# Nanobody variants against a Zn-ribbon motif protein

The target was a Zn-ribbon motif protein: MKWKEMAKPNKKGPIKTIMIFCAKCRAPLYKYRKGGKGALVKCFVERIVEDHTNKQCECPNCQSTFARETLIRGTPAYKMIGGKVMAK

The starting nanobody, numbered sequentially along its chain, was: QWQLVESGGGLVQAGGSLRLSCTASGFVDRVKFSGWYRQTAGNEREWVAFIFSSGDTYYADSVKGRFTISRDNAKNTVYLQMNSLKPEDTAVYYCATLARKRGIVNKYWGQGTPVTVSS

All structures and binding outcomes described here were computed rather than measured.

## Variant 1: F to K at position 52

This mutation replaced an aromatic ring in CDR2 with a flexible, charged side chain. The starting design had no reliable pose, so the partners of its F52 were unknown. Computed binding went down. The variant could not be placed reliably either, leaving no contacts to explain the loss.

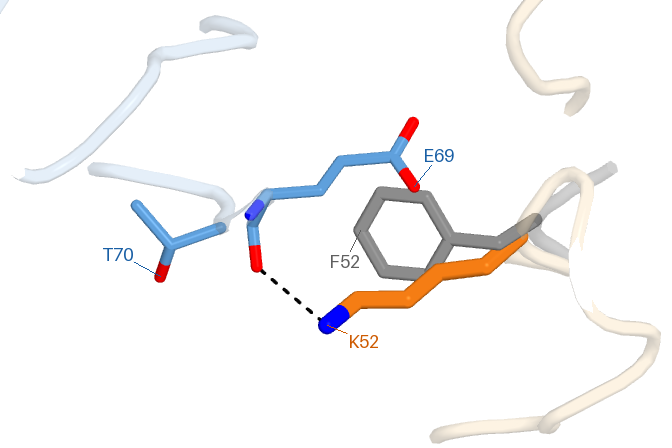
F to K at position 52, with the old binder laid onto the new pose, the old side chain gray, the new one orange, and target E69 and T70 blue. Throughout, dashed lines are the polar contacts of just the one model drawn; the text follows the consensus of the predictions, so the two can differ.

## Variant 2: S to R at position 53

Again in the starting design, a small CDR2 serine with undefined contacts became a long, cationic arginine. The mutation was predicted to diminish binding. The pose remained uncertain, as did the cause.

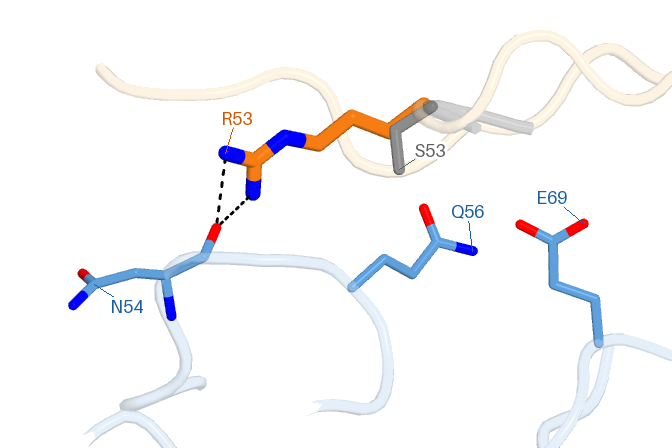
S to R at position 53, with target N54, Q56 and E69.

## Variant 3: R to K at position 100

Lysine kept the charge of this CDR3 arginine, whose partners were unresolved, but lacked its guanidinium group. Computed binding fell. No dependable pose emerged, although the result hinted that positive charge alone was insufficient here.

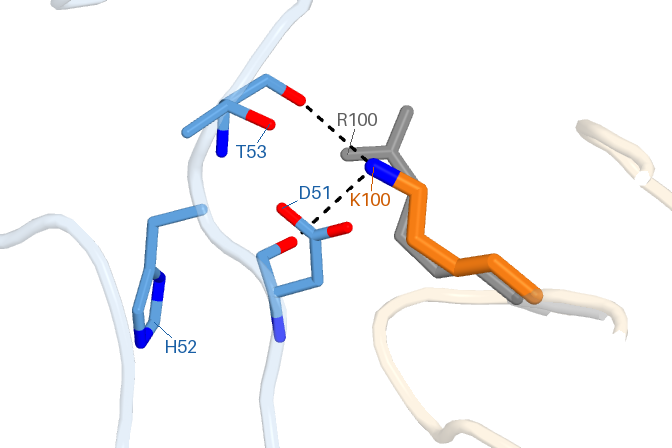
R to K at position 100, with target D51, H52 and T53.

## Variant 4: F to W at position 50

The binder's F50 in CDR2, also without assignable contacts, gave way to a larger aromatic. Predicted binding declined. With no trustworthy pose the reason stayed open, and the starting design remained the parent.

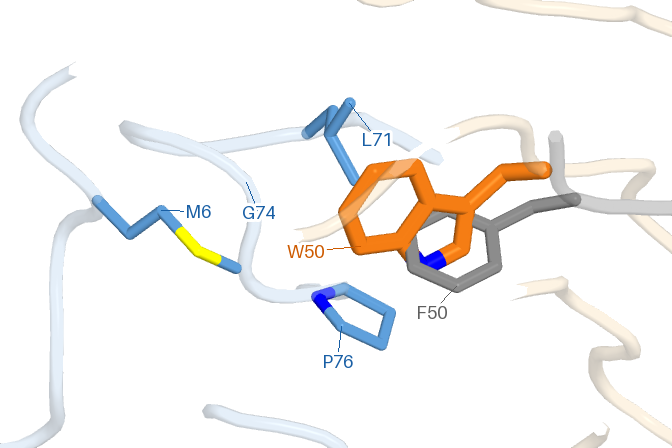
F to W at position 50, with target L71, G74 and P76.

## Variant 5: K to H at position 32

In CDR1, a lysine with no defined partners became histidine. This was predicted to boost binding, and the variant became the parent. The complex now had a credible pose, with binder H32 against target V45, D51 and Y78 and hydrogen-bonded to D51 and Y78. A compact ring with polar nitrogens probably suited this partly greasy, partly polar patch.

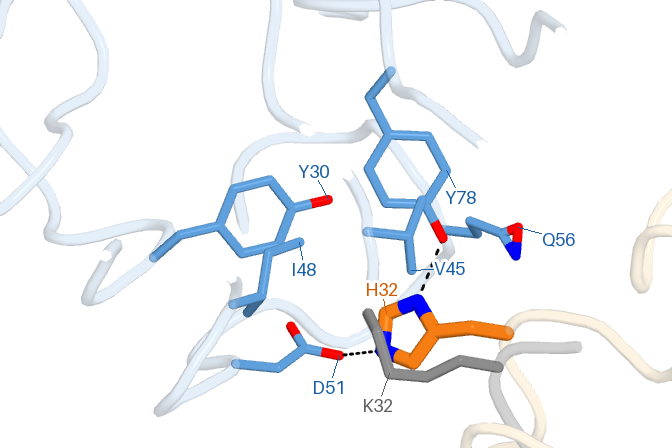
K to H at position 32, with target V45, D51, Q56 and Y78.

## Variant 6: H to F at position 32

Phenylalanine put an all-carbon ring where histidine had touched target V45 and hydrogen-bonded to D51 and Y78. Computed binding dropped sharply, so H32 stayed. The variant had no reliable pose, suggesting that histidine's polar contacts helped hold the binder in place.

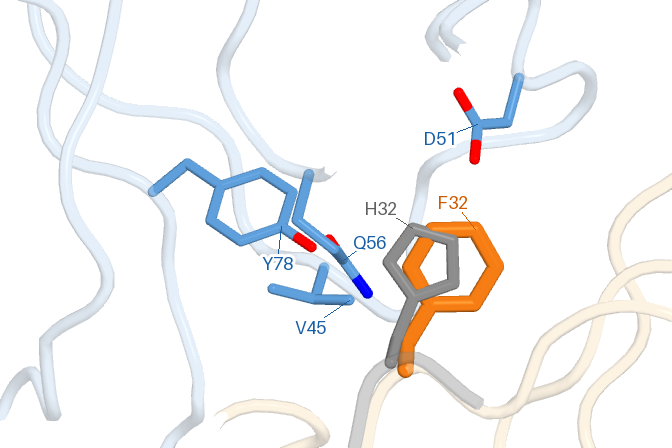
H to F at position 32, with target V45, D51, Q56 and Y78.

## Variant 7: R to S at position 100

The parent's R100 lay against target D51, formed a salt bridge with it, and hydrogen-bonded to the backbone of D51 and T53. Changing it to serine was predicted to diminish binding. The pose became uncertain, plausibly because serine lacked both the reach and the charge for those interactions.

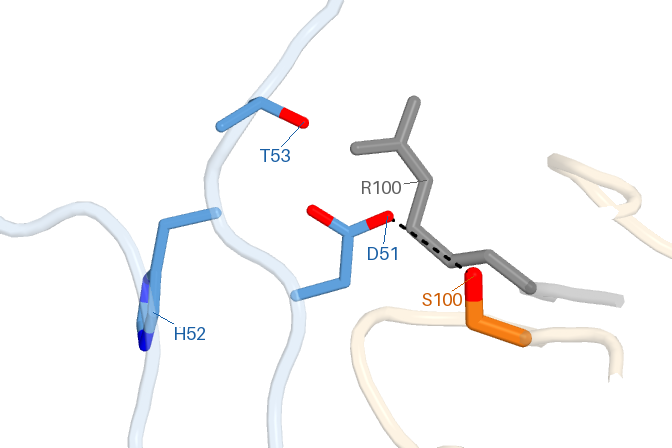
R to S at position 100, with target D51, H52 and T53.

## Variant 8: L to V at position 98

This mutation shortened a CDR3 side chain that rested on target V45 and E46. Computed binding went up markedly, making this the new parent. Valine kept the same partners, while binder V105 gained contact with target E50 and binder R30 lost contact with target K55. The smaller, beta-branched residue may have seated CDR3 better, though the contacts hardly explained so large a gain.

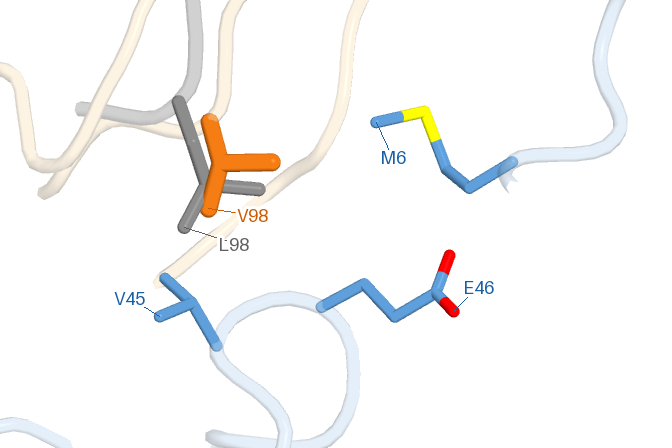
L to V at position 98, with target M6, V45 and E46.

## Variant 9: R to P at position 30

In CDR1, R30 formed a salt bridge with target D51, hydrogen-bonded to T53 and the N54 backbone, and touched Q56. Proline was predicted to diminish binding severely. It made no lasting target contact, although binder F33 now met target E46. Losing the polar network was the likely cost, perhaps compounded by proline's constraint on the loop.

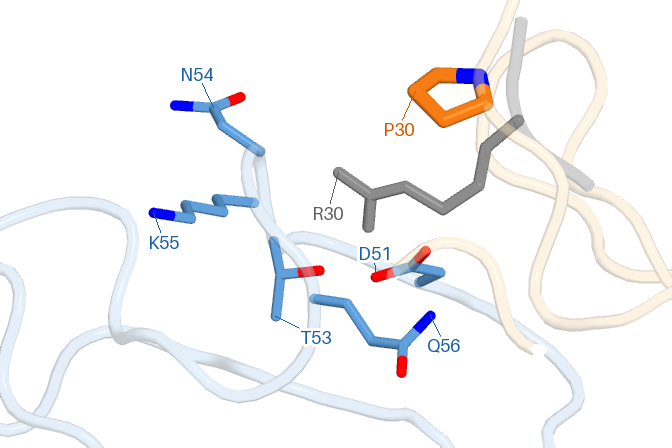
R to P at position 30, with target D51, T53, N54 and Q56.

## Variant 10: G to H at position 103

Histidine added a side chain to a CDR3 position whose backbone hydrogen-bonded to that of target D51. Computed binding was essentially unchanged, and the parent kept glycine. Histidine preserved that bond, made a further one to the D51 backbone and leaned on target H52. The shared main-chain interaction seemed to matter more than these additions.

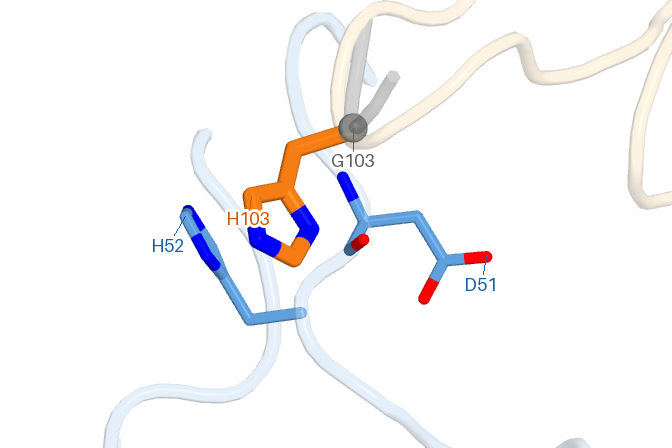
G to H at position 103, with target D51 and H52.

## Variant 11: V to F at position 105

The parent's V105 in CDR3 lay along target I48, V49, E50 and D51, with a main-chain hydrogen bond to the V49 backbone. With phenylalanine there, computed binding fell steeply. No dependable pose remained, and the ring was probably too bulky to let the backbones pair.

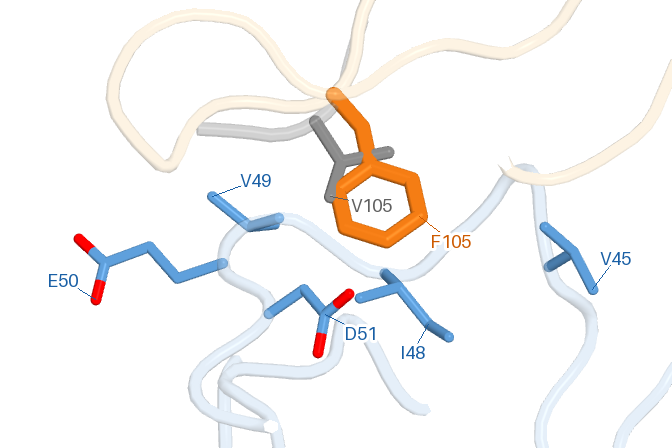
V to F at position 105, with target I48, V49, E50 and D51.

## Variant 12: H to F at position 32

This mutation recurred in the parent carrying V98, where H32 touched target V45, D51 and Y78 and hydrogen-bonded to D51, Q56 and Y78. Computed binding went down. This time the pose held, and phenylalanine kept the packing but none of the hydrogen bonds, pointing to those bonds as histidine's advantage.

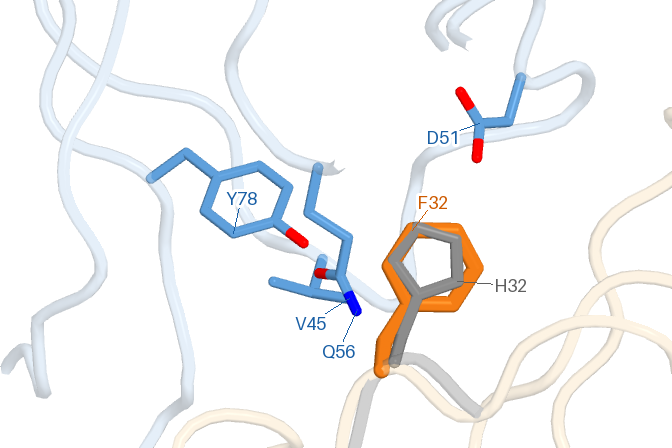
H to F at position 32, with target V45, D51, Q56 and Y78.

## Variant 13: R to H at position 100

Histidine replaced the arginine that paired with the charge of target D51 and reached the backbone of D51 and T53. The change was predicted to diminish binding greatly. Histidine still touched and hydrogen-bonded to D51, but the salt bridge and backbone bonds were gone. Taken with lysine and serine, this suggested a need for arginine's combination of length, charge and hydrogen-bond donors.

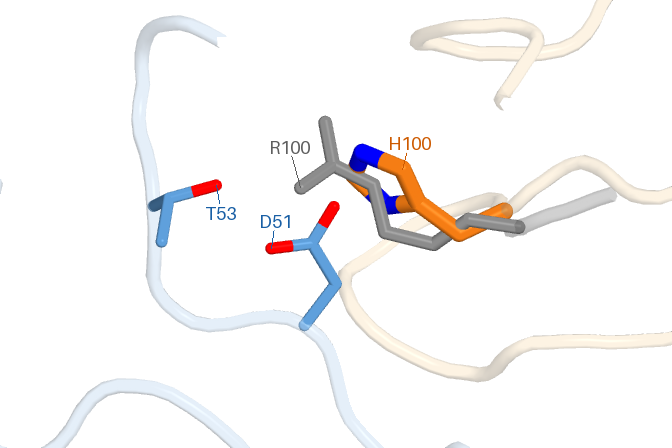
R to H at position 100, with target D51 and T53.

## Variant 14: Y to A at position 58

This CDR2 tyrosine, which rested against target L71, was cut back to alanine. Computed binding decreased. Alanine still reached L71, but a methyl group presumably buried less of the leucine than the ring had.

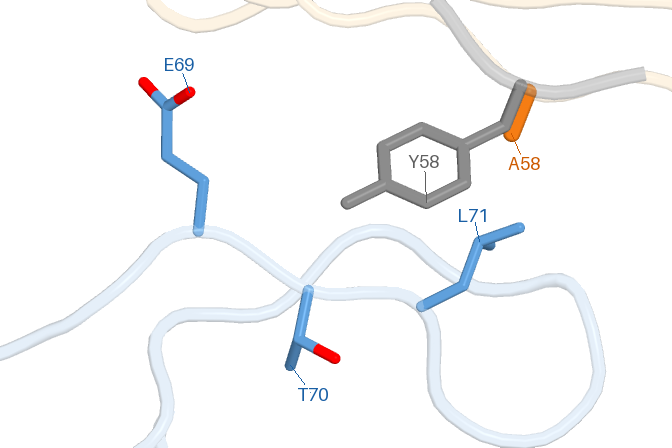
Y to A at position 58, with target E69, T70 and L71.

## Variant 15: F to M at position 50

The binder's F50 covered target L71, G74 and P76. Swapping it for methionine was predicted to diminish binding. Methionine retained L71 and P76 but lost G74. Since tryptophan had also lost ground, albeit in an earlier parent, this surface appeared to favor phenylalanine's size and flat shape.

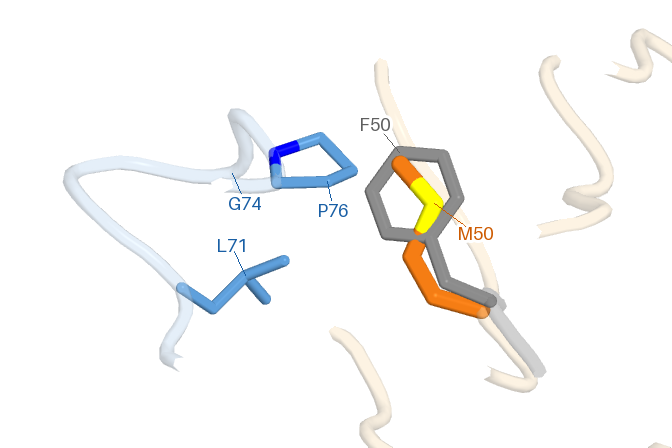
F to M at position 50, with target L71, G74 and P76.

## Variant 16: D to T at position 56

Neutral threonine replaced a CDR2 aspartate that sat near the like charge of target E69. Computed binding rose, and the mutation was carried forward. Threonine only grazed E69, so relief of repulsion was the likeliest reason. Elsewhere, binder R30 gained a hydrogen bond to the target's T53 backbone and contact with K55, while binder F52 picked up target T70.

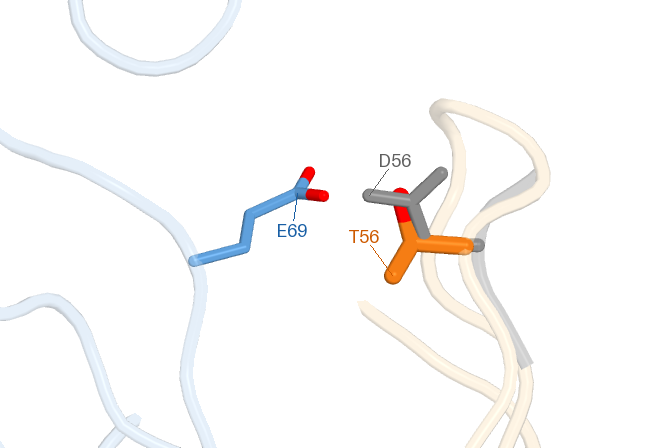
D to T at position 56, with target E69.

## Variant 17: K to Y at position 107

The parent's K107 in CDR3 formed a salt bridge with E46, in a target helix. Tyrosine in its place was predicted to diminish binding. The ring lay against E46 without pairing charges, and binder R30 lost its bond to the target's T53 backbone. Either the missing charge or the added bulk could have been responsible.

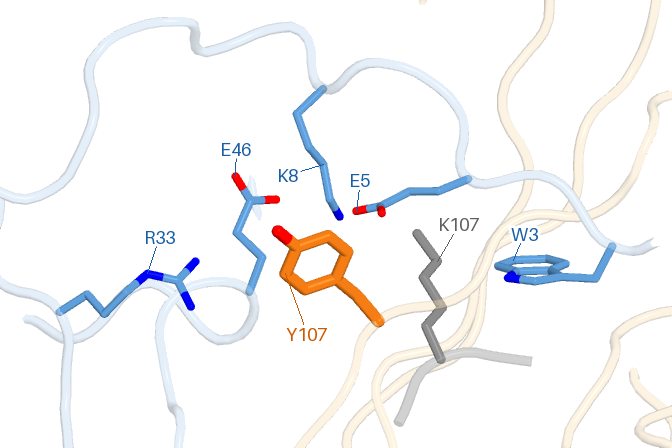
K to Y at position 107, with target W3, E5, K8, R33 and E46.

## Variant 18: I to L at position 104

This CDR3 isoleucine, lying against target E50, was exchanged for its isomer. Computed binding held about level, and the parent was retained. Leucine only brushed target V49 and E50, and binder R30 lost contact with target K55 and the N54 backbone. Those interactions apparently contributed little.

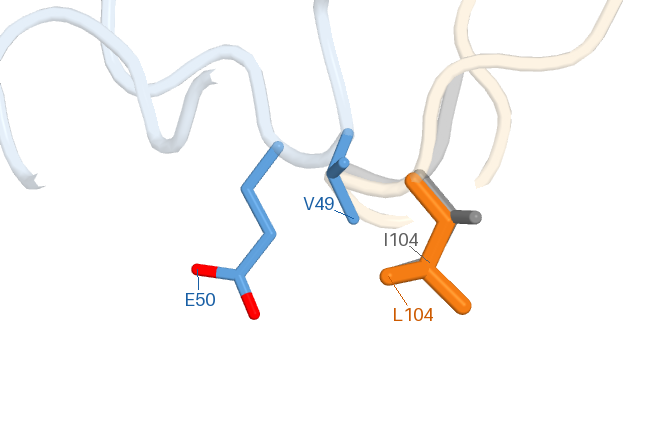
I to L at position 104, with target V49 and E50.

## Variant 19: K to T at position 107

The lysine paired with target E46 became a small, neutral threonine. Predicted binding scarcely moved, so the parent stood. Threonine made only glancing contact with E46, and binder R30 let go of target K55 and the T53 and N54 backbone. The salt bridge therefore looked dispensable, making bulk the better explanation for tyrosine's result.

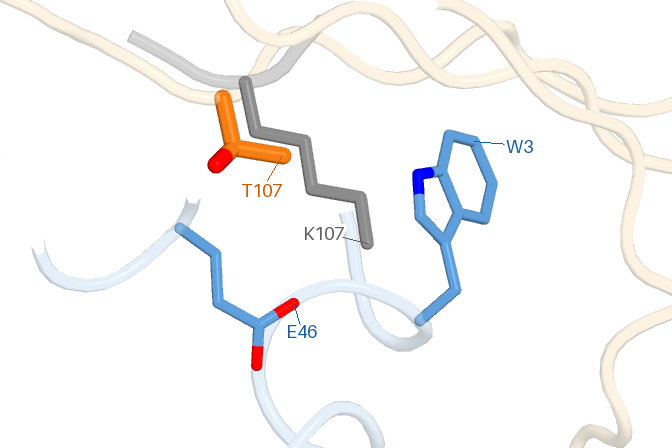
K to T at position 107, with target W3 and E46.

## What this target wants from a binder

The best design was variant 16, which combined K to H at position 32, L to V at position 98 and D to T at position 56. It had a confidently modelled interface and far better predicted binding than the start.

Its sequence was: QWQLVESGGGLVQAGGSLRLSCTASGFVDRVHFSGWYRQTAGNEREWVAFIFSSGTTYYADSVKGRFTISRDNAKNTVYLQMNSLKPEDTAVYYCATVARKRGIVNKYWGQGTPVTVSS

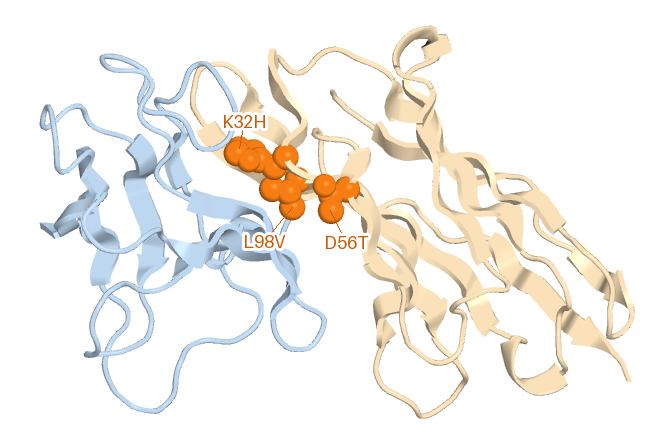
The final complex, with the target pale blue, the binder pale orange and the side chains that differ from the start as orange spheres.

The predictions favored a polar network around target D51, supplied by binder arginines at 30 and 100 and a histidine at 32 that also hydrogen-bonded to target Y78. In CDR3 they favored compact valines at 98, against target E46, and at 105, where the binder's backbone paired with the target strand at V49. The hydrophobic patch around target L71 and P76 was best served by the binder's aromatic F50, F52 and Y58, with a neutral residue at 56 beside target E69.

The computed results argued against an acid at binder position 56, a nonpolar ring at 32, proline at 30, substitutes for arginine at 100, and bulky aromatics at 105 or 107. Positions 103, 104 and 107 each tolerated a mutation without predicted benefit, so gaining a contact or losing a salt bridge did not always change computed binding.